Our starting design is a 113-residue nanobody that sits against a mostly helical face of its target, a bacterial PIN domain protein. Every structure and binding outcome here is a computer prediction, and none has been measured.

Target sequence: MNVYPDTSFLVSLYALDANSPQAARKMRDPHAVFLLSDLAELELMNALQQRLFRKELKAVEIQASQTAFKEDLQAGVFQRRPVGTGVLYGRALQLSRKWTATLGTRTLDILHVAFALELRADMFFTFDRQQSKLAHAEGLKVF

Starting nanobody: EVQLVESGGGVVQPGGSLRLSCVASRIISSYSWFAWYRQTPGNQRDWLATIRGPFLIFYADSVKGRFTVSRDNAKNTVYLQMNSLRPEDTALYYCRDETDDYWGQGTLVTVSS

The two are predicted to dock like this:
């Protein structure tokens, strides 16, 4: 079972918030294959820096989050698969035409679902309501 | 089901140190979040610190620099090292498995002259 976690899920996994217990429980599924897009990795790293900017976390806590993520990458917790840029943005344009006027989805929300579809995800893990609406509309099983 | 047993509480003078232990009844997953809380009479439990694995450790501002959380997975144990204790640290201290929502029974820490 292929699972696409978006940035909101990854942040709860590598930084402490109200959703961190639930994210931890979802990582225990022995049948899940967790996919990782370059977008999700970029957004996770940037979200950690934004928490430092907002003084919600200290530099040592950010470094700990980064280290934990790097250890999981080295352990094979996430699978990276290439998606061609033209294919990705072509799908994203189709999603935008189909849904944005109705759902009000933002460009990054669209790109995450485009990645999930191109990576052949069966499930989409997110704590973001807007992200969830688009993933559900495209027939992904949403967590 | 997880059972959590705290120990290491006691009476200590201001400026002293104590190390609390929390032993879990089963193997601690690398993704399990464990936390320390404390409670004074008539108040809600206050969050102190949370740990997942060896790297992810977060502290409340009130205890940062004085308290240290660690874990030993071989012993299924989470620790709270408390230094520079103050009378306001007097409380019942709880260990919690945040991931599966289990609480220990608590261990009493009293800081007094």
């Amino acid at each position: 079972m292929n699972v696409y976690p978006d940035t909101s899920f990854l942040v709860s996994l590598y930084a402490l918030d109200a959703n961190s217990p639930q994210a931890a429980r979802k990582m225990r599924d022995p049948h899940a294959v967790f996919l990782l897009s370059d977008l999700a990795e970029l957004e996770l790293m940037n979200a950690l820096q934004q928490r430092l900017f907002r003084k919600e976390l200290k530099a040592v806590e950010i470094q700990a989050s980064q280290t934990a993520f790097k250890e999981d990458l080295q352990a094979g917790v996430f699978q990276r698969r290439p998606v061609g840029t033209g294919v990705l943005y072509g799908r994203a344009l189709q999603l935008s035409r189909k849904w944005t006027a109705t759902l009000g989805t933002r460009t990054l929300d669209i790109l995450h679902v485009a990645f999930a579809l191109e990576l052949r995800a069966d499930m989409f893990f997110t704590f973001d309501r807007q992200q969830s609406k688009l993933a559900h509309a495209e027939g992904l099983k949403v967590f | 089901e997880v059972q959590l047993v705290e120990s290491g509480g006691g009476v200590v003078q201001p400026g002293g140190s104590l190390r609390l232990s929390c032993v879990a009844s089963r193997i601690i997953s690398s993704y399990s979040w464990f936390a320390w809380y404390r409670q004074t009479p008539g108040n809600q439990r206050d969050w102190l610190a949370t740990i997942r694995g060896p790297f992810l450790i977060f502290y409340a501002d009130s205890v940062k620099g004085r308290f240290t959380v660690s874990r030993d997975n071989a012993k299924n144990t989470v620790y709270l090292q408390m230094n520079s204790l103050r009378p306001e640290d007097t409380a019942l201290y709880y260990c919690r498995d945040e991931t599966d929502d289990y609480w220990g029974q608590g261990t009493l820490v009293t800081v007094s002259s």

Residues are numbered sequentially along each chain, not by an antibody scheme. In CDR1, Tyr31 and Trp33 cover a largely nonpolar patch around target Leu13, Leu16 and Ala24. In CDR2, Thr50 and Phe58 also meet target Leu16, Arg52 hydrogen-bonds to the backbone of target Leu13, and Phe55 and Leu56 lie along a helix. Salt bridges join CDR3's Asp100 to target Arg28, and framework Lys64 to target Glu61.

## Design 1: Tyr31Ile, Trp33Gln, Thr99Tyr

Problem: Binder Tyr31 rests on target Leu13, Ala24 and Met27 and hydrogen-bonds to Asp72. Binder Trp33 covers target Leu16 and Ser20, and binder Thr99 hydrogen-bonds through its backbone to target Arg25. What is the binding outcome of Tyr31Ile, Trp33Gln and Thr99Tyr together?

Solution: A large predicted reduction, with no reliable pose. Removing two aromatic rings may be responsible, but we cannot single out one mutation.

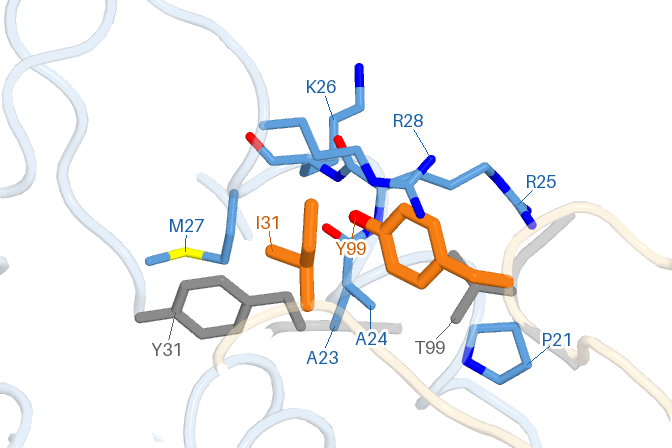
Tyr31Ile and Thr99Tyr laid onto the earlier pose near target Ala24, Arg25 and Met27, with old side chains gray, new ones orange and target residues blue. These views use one predicted model apiece and draw its polar contacts as dashes; the discussion ignores those that don't recur across predictions.

## Design 2: Phe58Ile

Problem: Phe58 in CDR2 lies against target Ala15, Leu16, Leu57 and Glu61. Before we order Phe58Ile, does it hurt binding?

Solution: Yes, predicted binding suffers. Isoleucine only grazes target Leu16 and Glu61, probably lacking the ring's reach. Binder Tyr31 also trades target Leu13 and Asp72 for Val77, while binder Arg52 gains a salt bridge to Asp72.

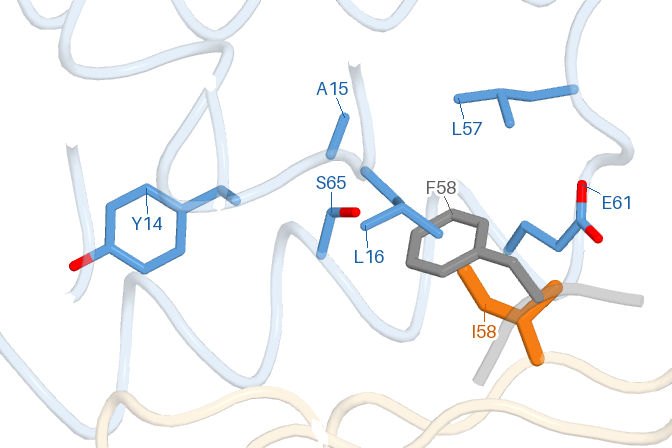
Phe58Ile beside target Ala15, Leu16, Leu57 and Glu61.

## Design 3: Phe58Trp

Problem: If we make Phe58Trp, enlarging the ring against those same target residues, do we lose affinity?

Solution: No, predicted affinity is about the same. Tryptophan keeps target Ala15 and Leu16, though not Leu57 or Glu61, suggesting that an aromatic face on the Ala15 and Leu16 loop matters most. With no gain, we keep Phe58.

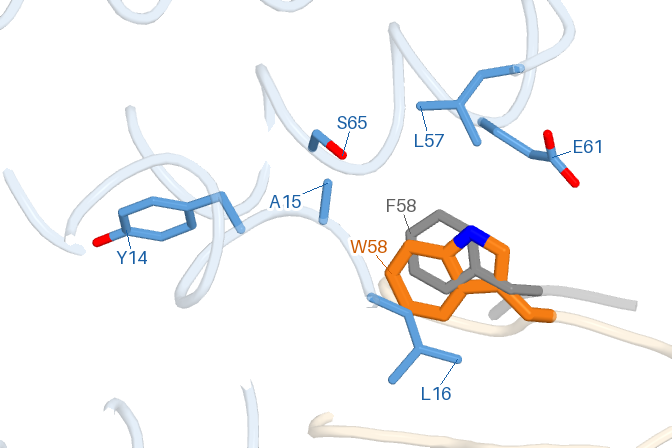
Phe58Trp beside target Ala15, Leu16, Leu57 and Glu61.

## Design 4: Tyr31Lys, Trp33Gln, Thr50Tyr

Problem: Binder Tyr31 covers the patch around target Met27, while binder Trp33 and Thr50 meet target Leu16. Would a design with Tyr31Lys, Trp33Gln and Thr50Tyr be preferred over the best design so far?

Solution: No, the starting design is predicted to bind far better. The variant cannot be placed with confidence. Polar groups on a nonpolar surface and crowding at position 50 could both contribute.

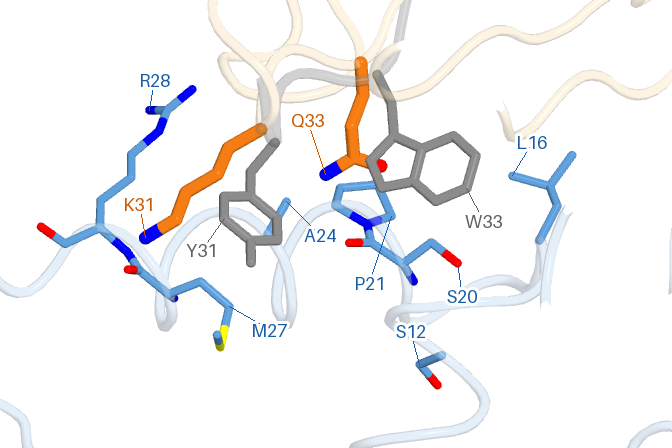
Tyr31Lys and Trp33Gln laid onto the earlier pose near target Leu16, Ser20, Ala24 and Met27.

## Design 5: Tyr31Glu

Problem: Binder Tyr31 offers its ring to target Leu13, Ala24 and Met27, and a hydrogen bond to Asp72. What does Tyr31Glu alone do to binding?

Solution: It sharply reduces predicted binding, leaving no dependable pose. A carboxylate probably suits neither the nonpolar patch nor the negative charge of target Asp72.

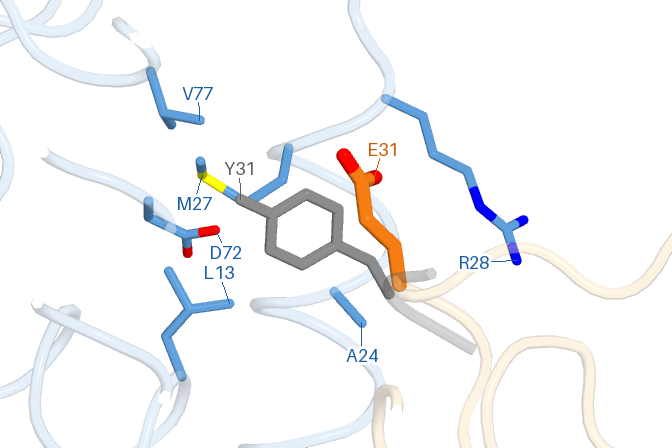
Tyr31Glu laid onto the earlier pose near target Leu13, Met27 and Asp72.

## Design 6: Trp33Phe, Glu98Ala, Asp100Glu

Problem: Binder Trp33 sits on target Leu16 and Ser20. In CDR3, Glu98 brushes target Pro21 and Arg25, and Asp100 pairs with target Arg28. Before Trp33Phe, Glu98Ala and Asp100Glu go on the order sheet together, do they hurt binding?

Solution: Yes, predicted binding suffers badly. No trustworthy pose emerges, so contacts cannot tell us which mutation matters, even though two look conservative.

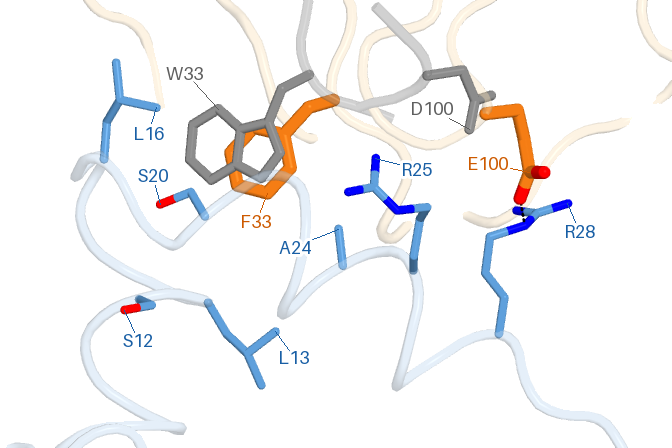
Trp33Phe and Asp100Glu with target Leu16, Ser20, Arg25 and Arg28.

## Design 7: Asp100Asn

Problem: Binder Asp100 forms a salt bridge with target Arg28. If we make Asp100Asn, similar in shape but uncharged, do we lose affinity?

Solution: Yes, predicted affinity falls. Asparagine still hydrogen-bonds to target Arg28, and binder Tyr31 gains packing against target Asp72, so the missing charge is the likely cost.

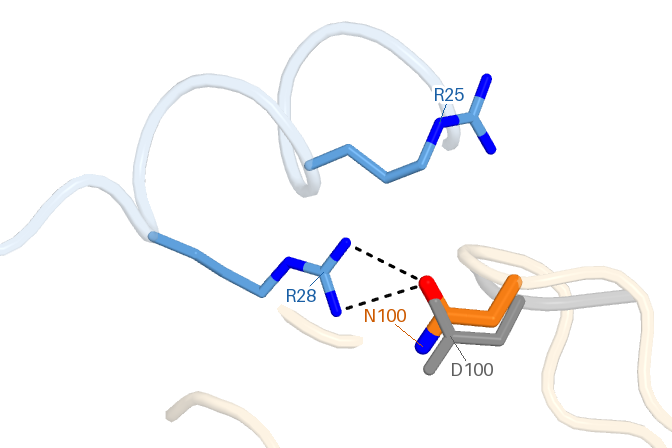
Asp100Asn beside target Arg25 and Arg28.

## Design 8: Ile57Phe

Problem: Binder Ile57, in CDR2, makes only glancing contact with target Glu61. Would Ile57Phe be preferred over the best design so far?

Solution: No, the starting design has far better computed binding, and the variant finds no convincing pose. So slight a contact does not explain this. Perhaps the ring disturbs the loop carrying binder Leu56 and Phe58.

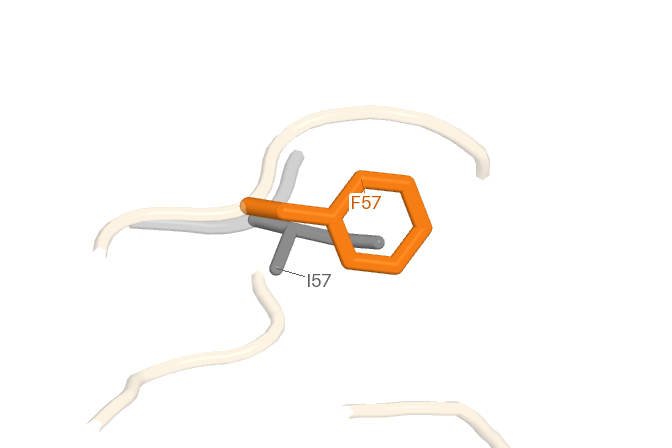
Ile57Phe laid onto the earlier pose, with no target residue close enough to draw.

## Design 9: Tyr31Arg

Problem: Binder Tyr31 lies on the nonpolar patch and reaches the acidic target Asp72. What is the binding outcome of Tyr31Arg?

Solution: A predicted reduction. The new arginine merely skims target Ala24, Met27 and Val77, and it is binder Arg52 that gains a salt bridge to target Asp72. A flexible, charged chain seems a poor substitute for the ring.

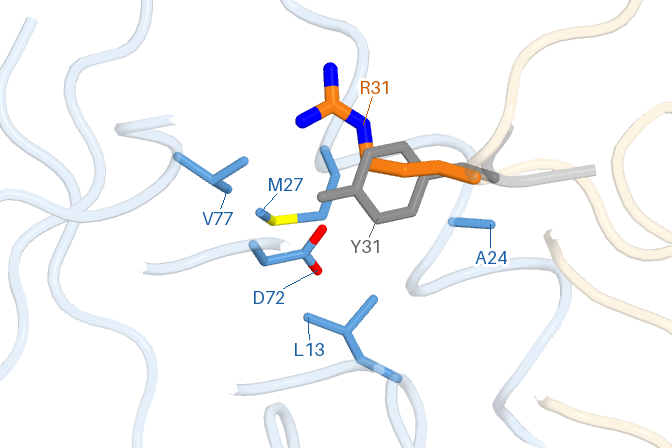
Tyr31Arg among target Ala24, Met27, Asp72 and Val77.

## Design 10: Thr50Asp

Problem: Thr50 in CDR2 nestles against target Leu16. Before we order Thr50Asp, should we expect it to hurt binding?

Solution: Yes, predicted binding suffers greatly, and the pose becomes uncertain. Burying a charge against leucine probably means shedding water with no partner to compensate.

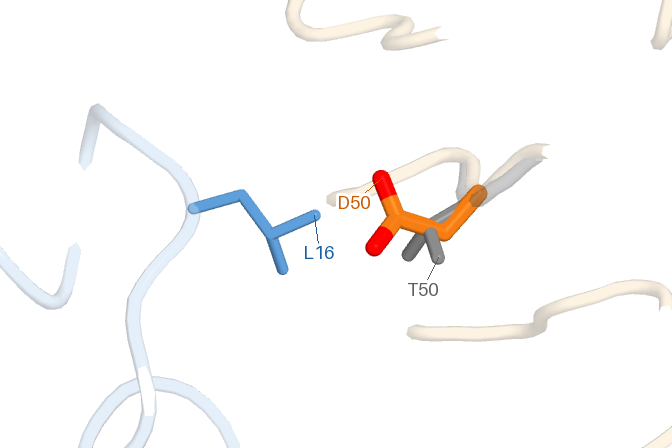
Thr50Asp laid onto the earlier pose beside target Leu16.

## Design 11: Phe55His

Problem: Phe55 in CDR2 leans on target Thr67 and Glu71. If we make Phe55His, do we lose affinity?

Solution: No, we gain predicted affinity. Histidine keeps those contacts, adds target Ala64 and hydrogen-bonds to Glu71. A ring that can donate a hydrogen bond likely suits this polar stretch of helix. This becomes the best design so far, and His55 carries forward.

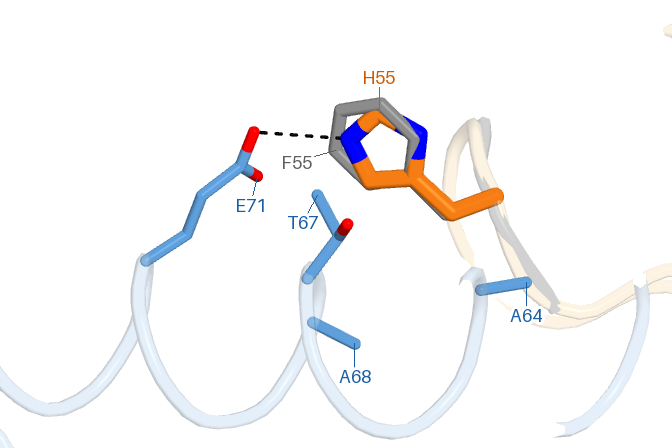
Phe55His against target Ala64, Thr67 and Glu71.

## Design 12: Thr50Trp

Problem: Binder Thr50 touches target Leu16. Would Thr50Trp, with its much larger surface, be preferred over the best design so far?

Solution: No, the threonine version is predicted to bind far better. Tryptophan still meets target Leu16, but binder Tyr31 loses its hydrogen bond to target Asp72, which pairs with binder Arg52, and binder His55 leaves target Ala64. The bulk may push the interface out of register.

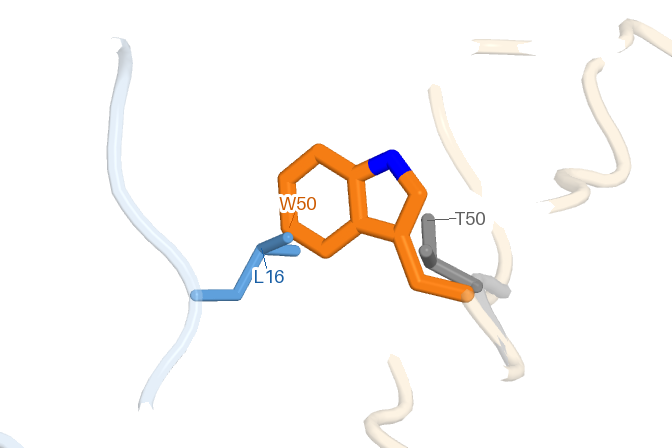
Thr50Trp beside target Leu16.

## Design 13: Thr50Asp with His55

Problem: With His55 in place, binder Thr50 still rests on target Leu16. What is the binding outcome of Thr50Asp in this background?

Solution: A large predicted reduction, again without a reliable pose. Since both charge and bulk fare poorly, this position seems to need something small and neutral.

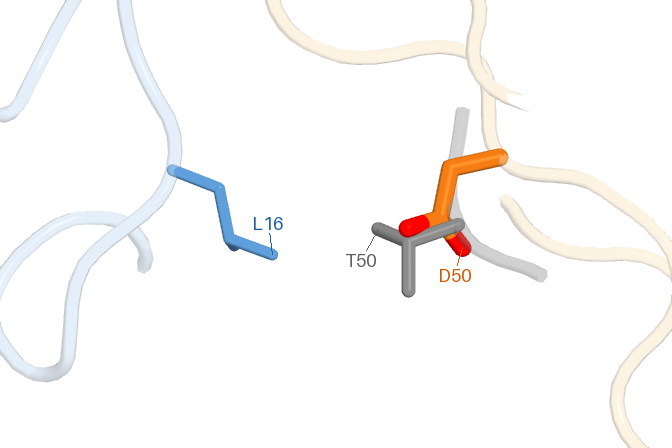
Thr50Asp beside target Leu16.

## Design 14: Trp33Gly

Problem: Trp33 in CDR1 covers target Leu16 and Ser20. Before Trp33Gly goes on the order sheet, does it hurt binding?

Solution: Yes, modelled binding suffers. Glycine makes no lasting contact with the target, and the nanobody adopts a different pose. The ring probably helps set its orientation.

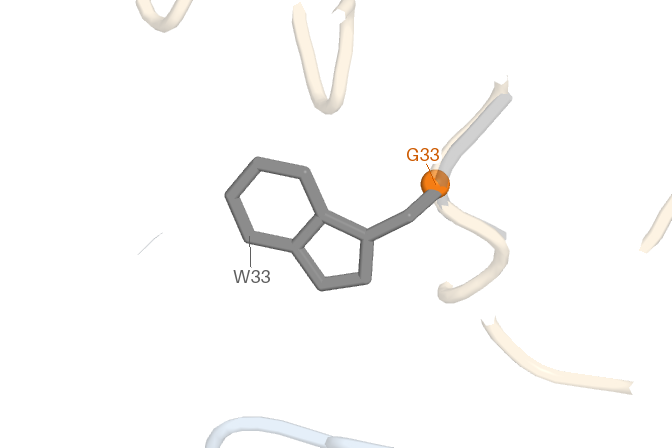
Trp33Gly, with the old binder laid onto the new pose and no target residue close enough to draw.

## Design 15: Tyr31Ile

Problem: Binder Tyr31 still contacts target Leu13, Ala24, Met27 and Asp72. If we make Tyr31Ile by itself, do we lose affinity?

Solution: Yes, predicted affinity falls. Isoleucine reaches only target Met27 and Arg28. Binder Trp33 picks up target Leu13 and binder Arg52 pairs with target Asp72, while binder His55 loses target Ala64. Being nonpolar is apparently not enough without the ring's breadth.

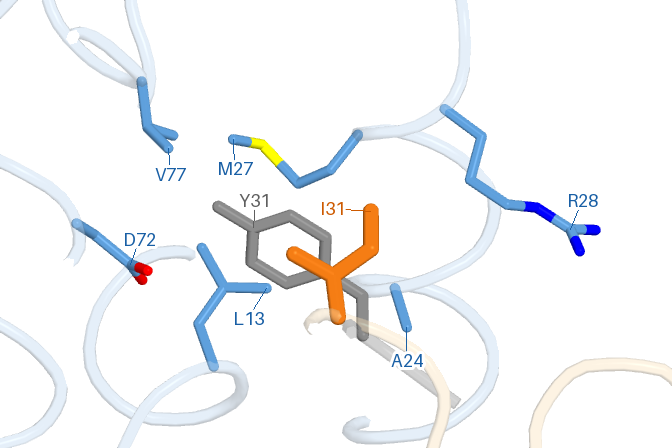
Tyr31Ile among target Leu13, Met27, Arg28 and Asp72.

## Design 16: Tyr31Gly

Problem: Tyr31Gly removes the side chain from that same patch altogether. Would it be preferred over the best design so far?

Solution: No, the tyrosine version is expected to bind far better. Glycine makes just a backbone hydrogen bond to the backbone of target Ala75, and binder His55 loses target Ala64. The loss is larger than with isoleucine, consistent with side-chain packing mattering here.

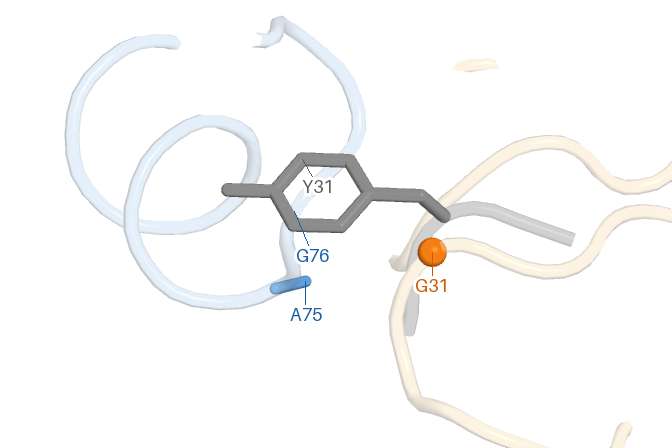
Tyr31Gly near target Ala75 and Gly76, with the old binder laid onto the new pose.

## Design 17: Glu98Tyr

Problem: In the best design so far, Glu98 in CDR3 only brushes target Pro21. What is the binding outcome of Glu98Tyr?

Solution: A predicted improvement. Tyrosine settles against target Leu16 and Pro21, although binder His55 loses target Ala64. Leucine and proline offer nonpolar surfaces that likely suit a ring better than a carboxylate. Tyr98 carries forward with His55.

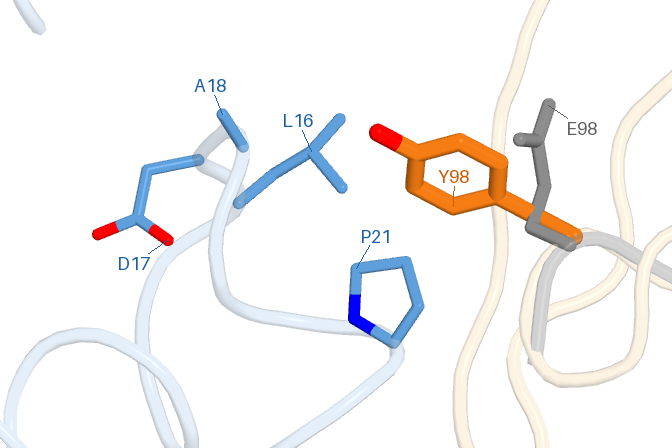
Glu98Tyr near target Leu16, Asp17, Ala18 and Pro21.

## Design 18: Ser30Arg, Ser32Asp, Trp33Phe

Problem: In CDR1, Ser30 has no consistent target contact, Ser32 now grazes target Arg28, and Trp33 lies on target Ala15, Leu16 and Ser20. Before we order Ser30Arg, Ser32Asp and Trp33Phe together, do they hurt binding?

Solution: No, they are predicted to help, and all three are kept. Arg30 forms a salt bridge with target Asp72 and leans on Val77. Asp32 pairs with target Arg28, and Phe33 fits among target Leu13, Leu16, Ser20 and Ala24.

Nearby, binder Tyr31 trades target Leu13 and its Asp72 hydrogen bond for Val77, and binder Arg52 gains packing on target Leu13. Binder Arg26 comes close to the like-charged target Arg28. The new charge pairs and packing plausibly outweigh the costs, but no single mutation can take the credit.

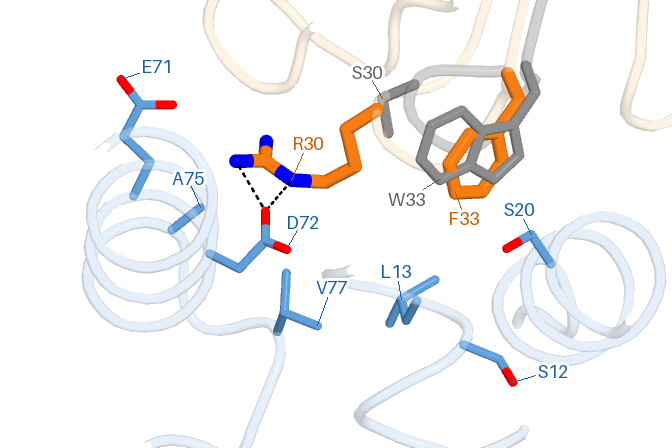
Trp33Phe and Ser30Arg with target Leu13, Ser20, Asp72 and Val77.

## What this target wants

Design 18 is the best overall, with predicted binding far better than at the start and a confidently modelled interface. It carries Ser30Arg, Ser32Asp, Trp33Phe, Phe55His and Glu98Tyr.

Final nanobody: EVQLVESGGGVVQPGGSLRLSCVASRIISRYDFFAWYRQTPGNQRDWLATIRGPHLIFYADSVKGRFTVSRDNAKNTVYLQMNSLRPEDTALYYCRDYTDDYWGQGTLVTVSS

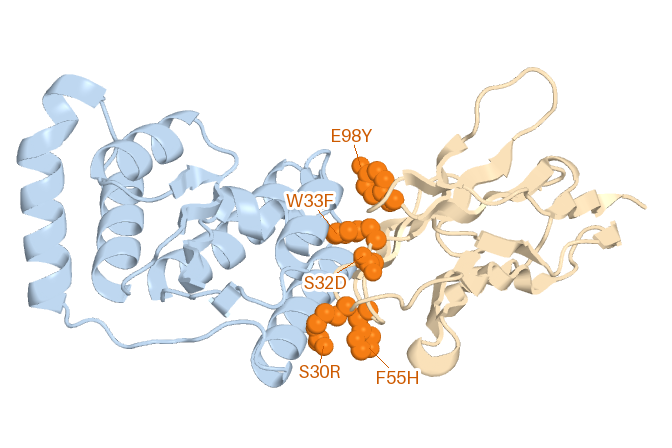
The final complex, with the target pale blue, the binder pale orange and side chains that differ from the start as orange spheres.

The predictions favor aromatic rings over the target's nonpolar surface: binder Tyr31 on target Ala24 and Met27, and rings at binder positions 33, 58 and 98 around target Leu16. Position 58 accepts phenylalanine or tryptophan. Phe33 appears in both a losing and a winning combination, so its own contribution is unresolved. Beside these rings, the small, neutral Thr50 is preferred to every replacement tried.

Around that core, the predictions favor complementary polar groups: histidine at binder position 55 for target Glu71, and aspartate at 100 for target Arg28. Binder Arg30 and Asp32, supported only as a group with Phe33, add charge partners for target Asp72 and Arg28.

They argue against a charged or smaller side chain at binder position 31, removing the ring at 33 or 58, an acid or a bulky ring at 50, neutralizing Asp100, and phenylalanine at 57, however little that position seems to touch the target.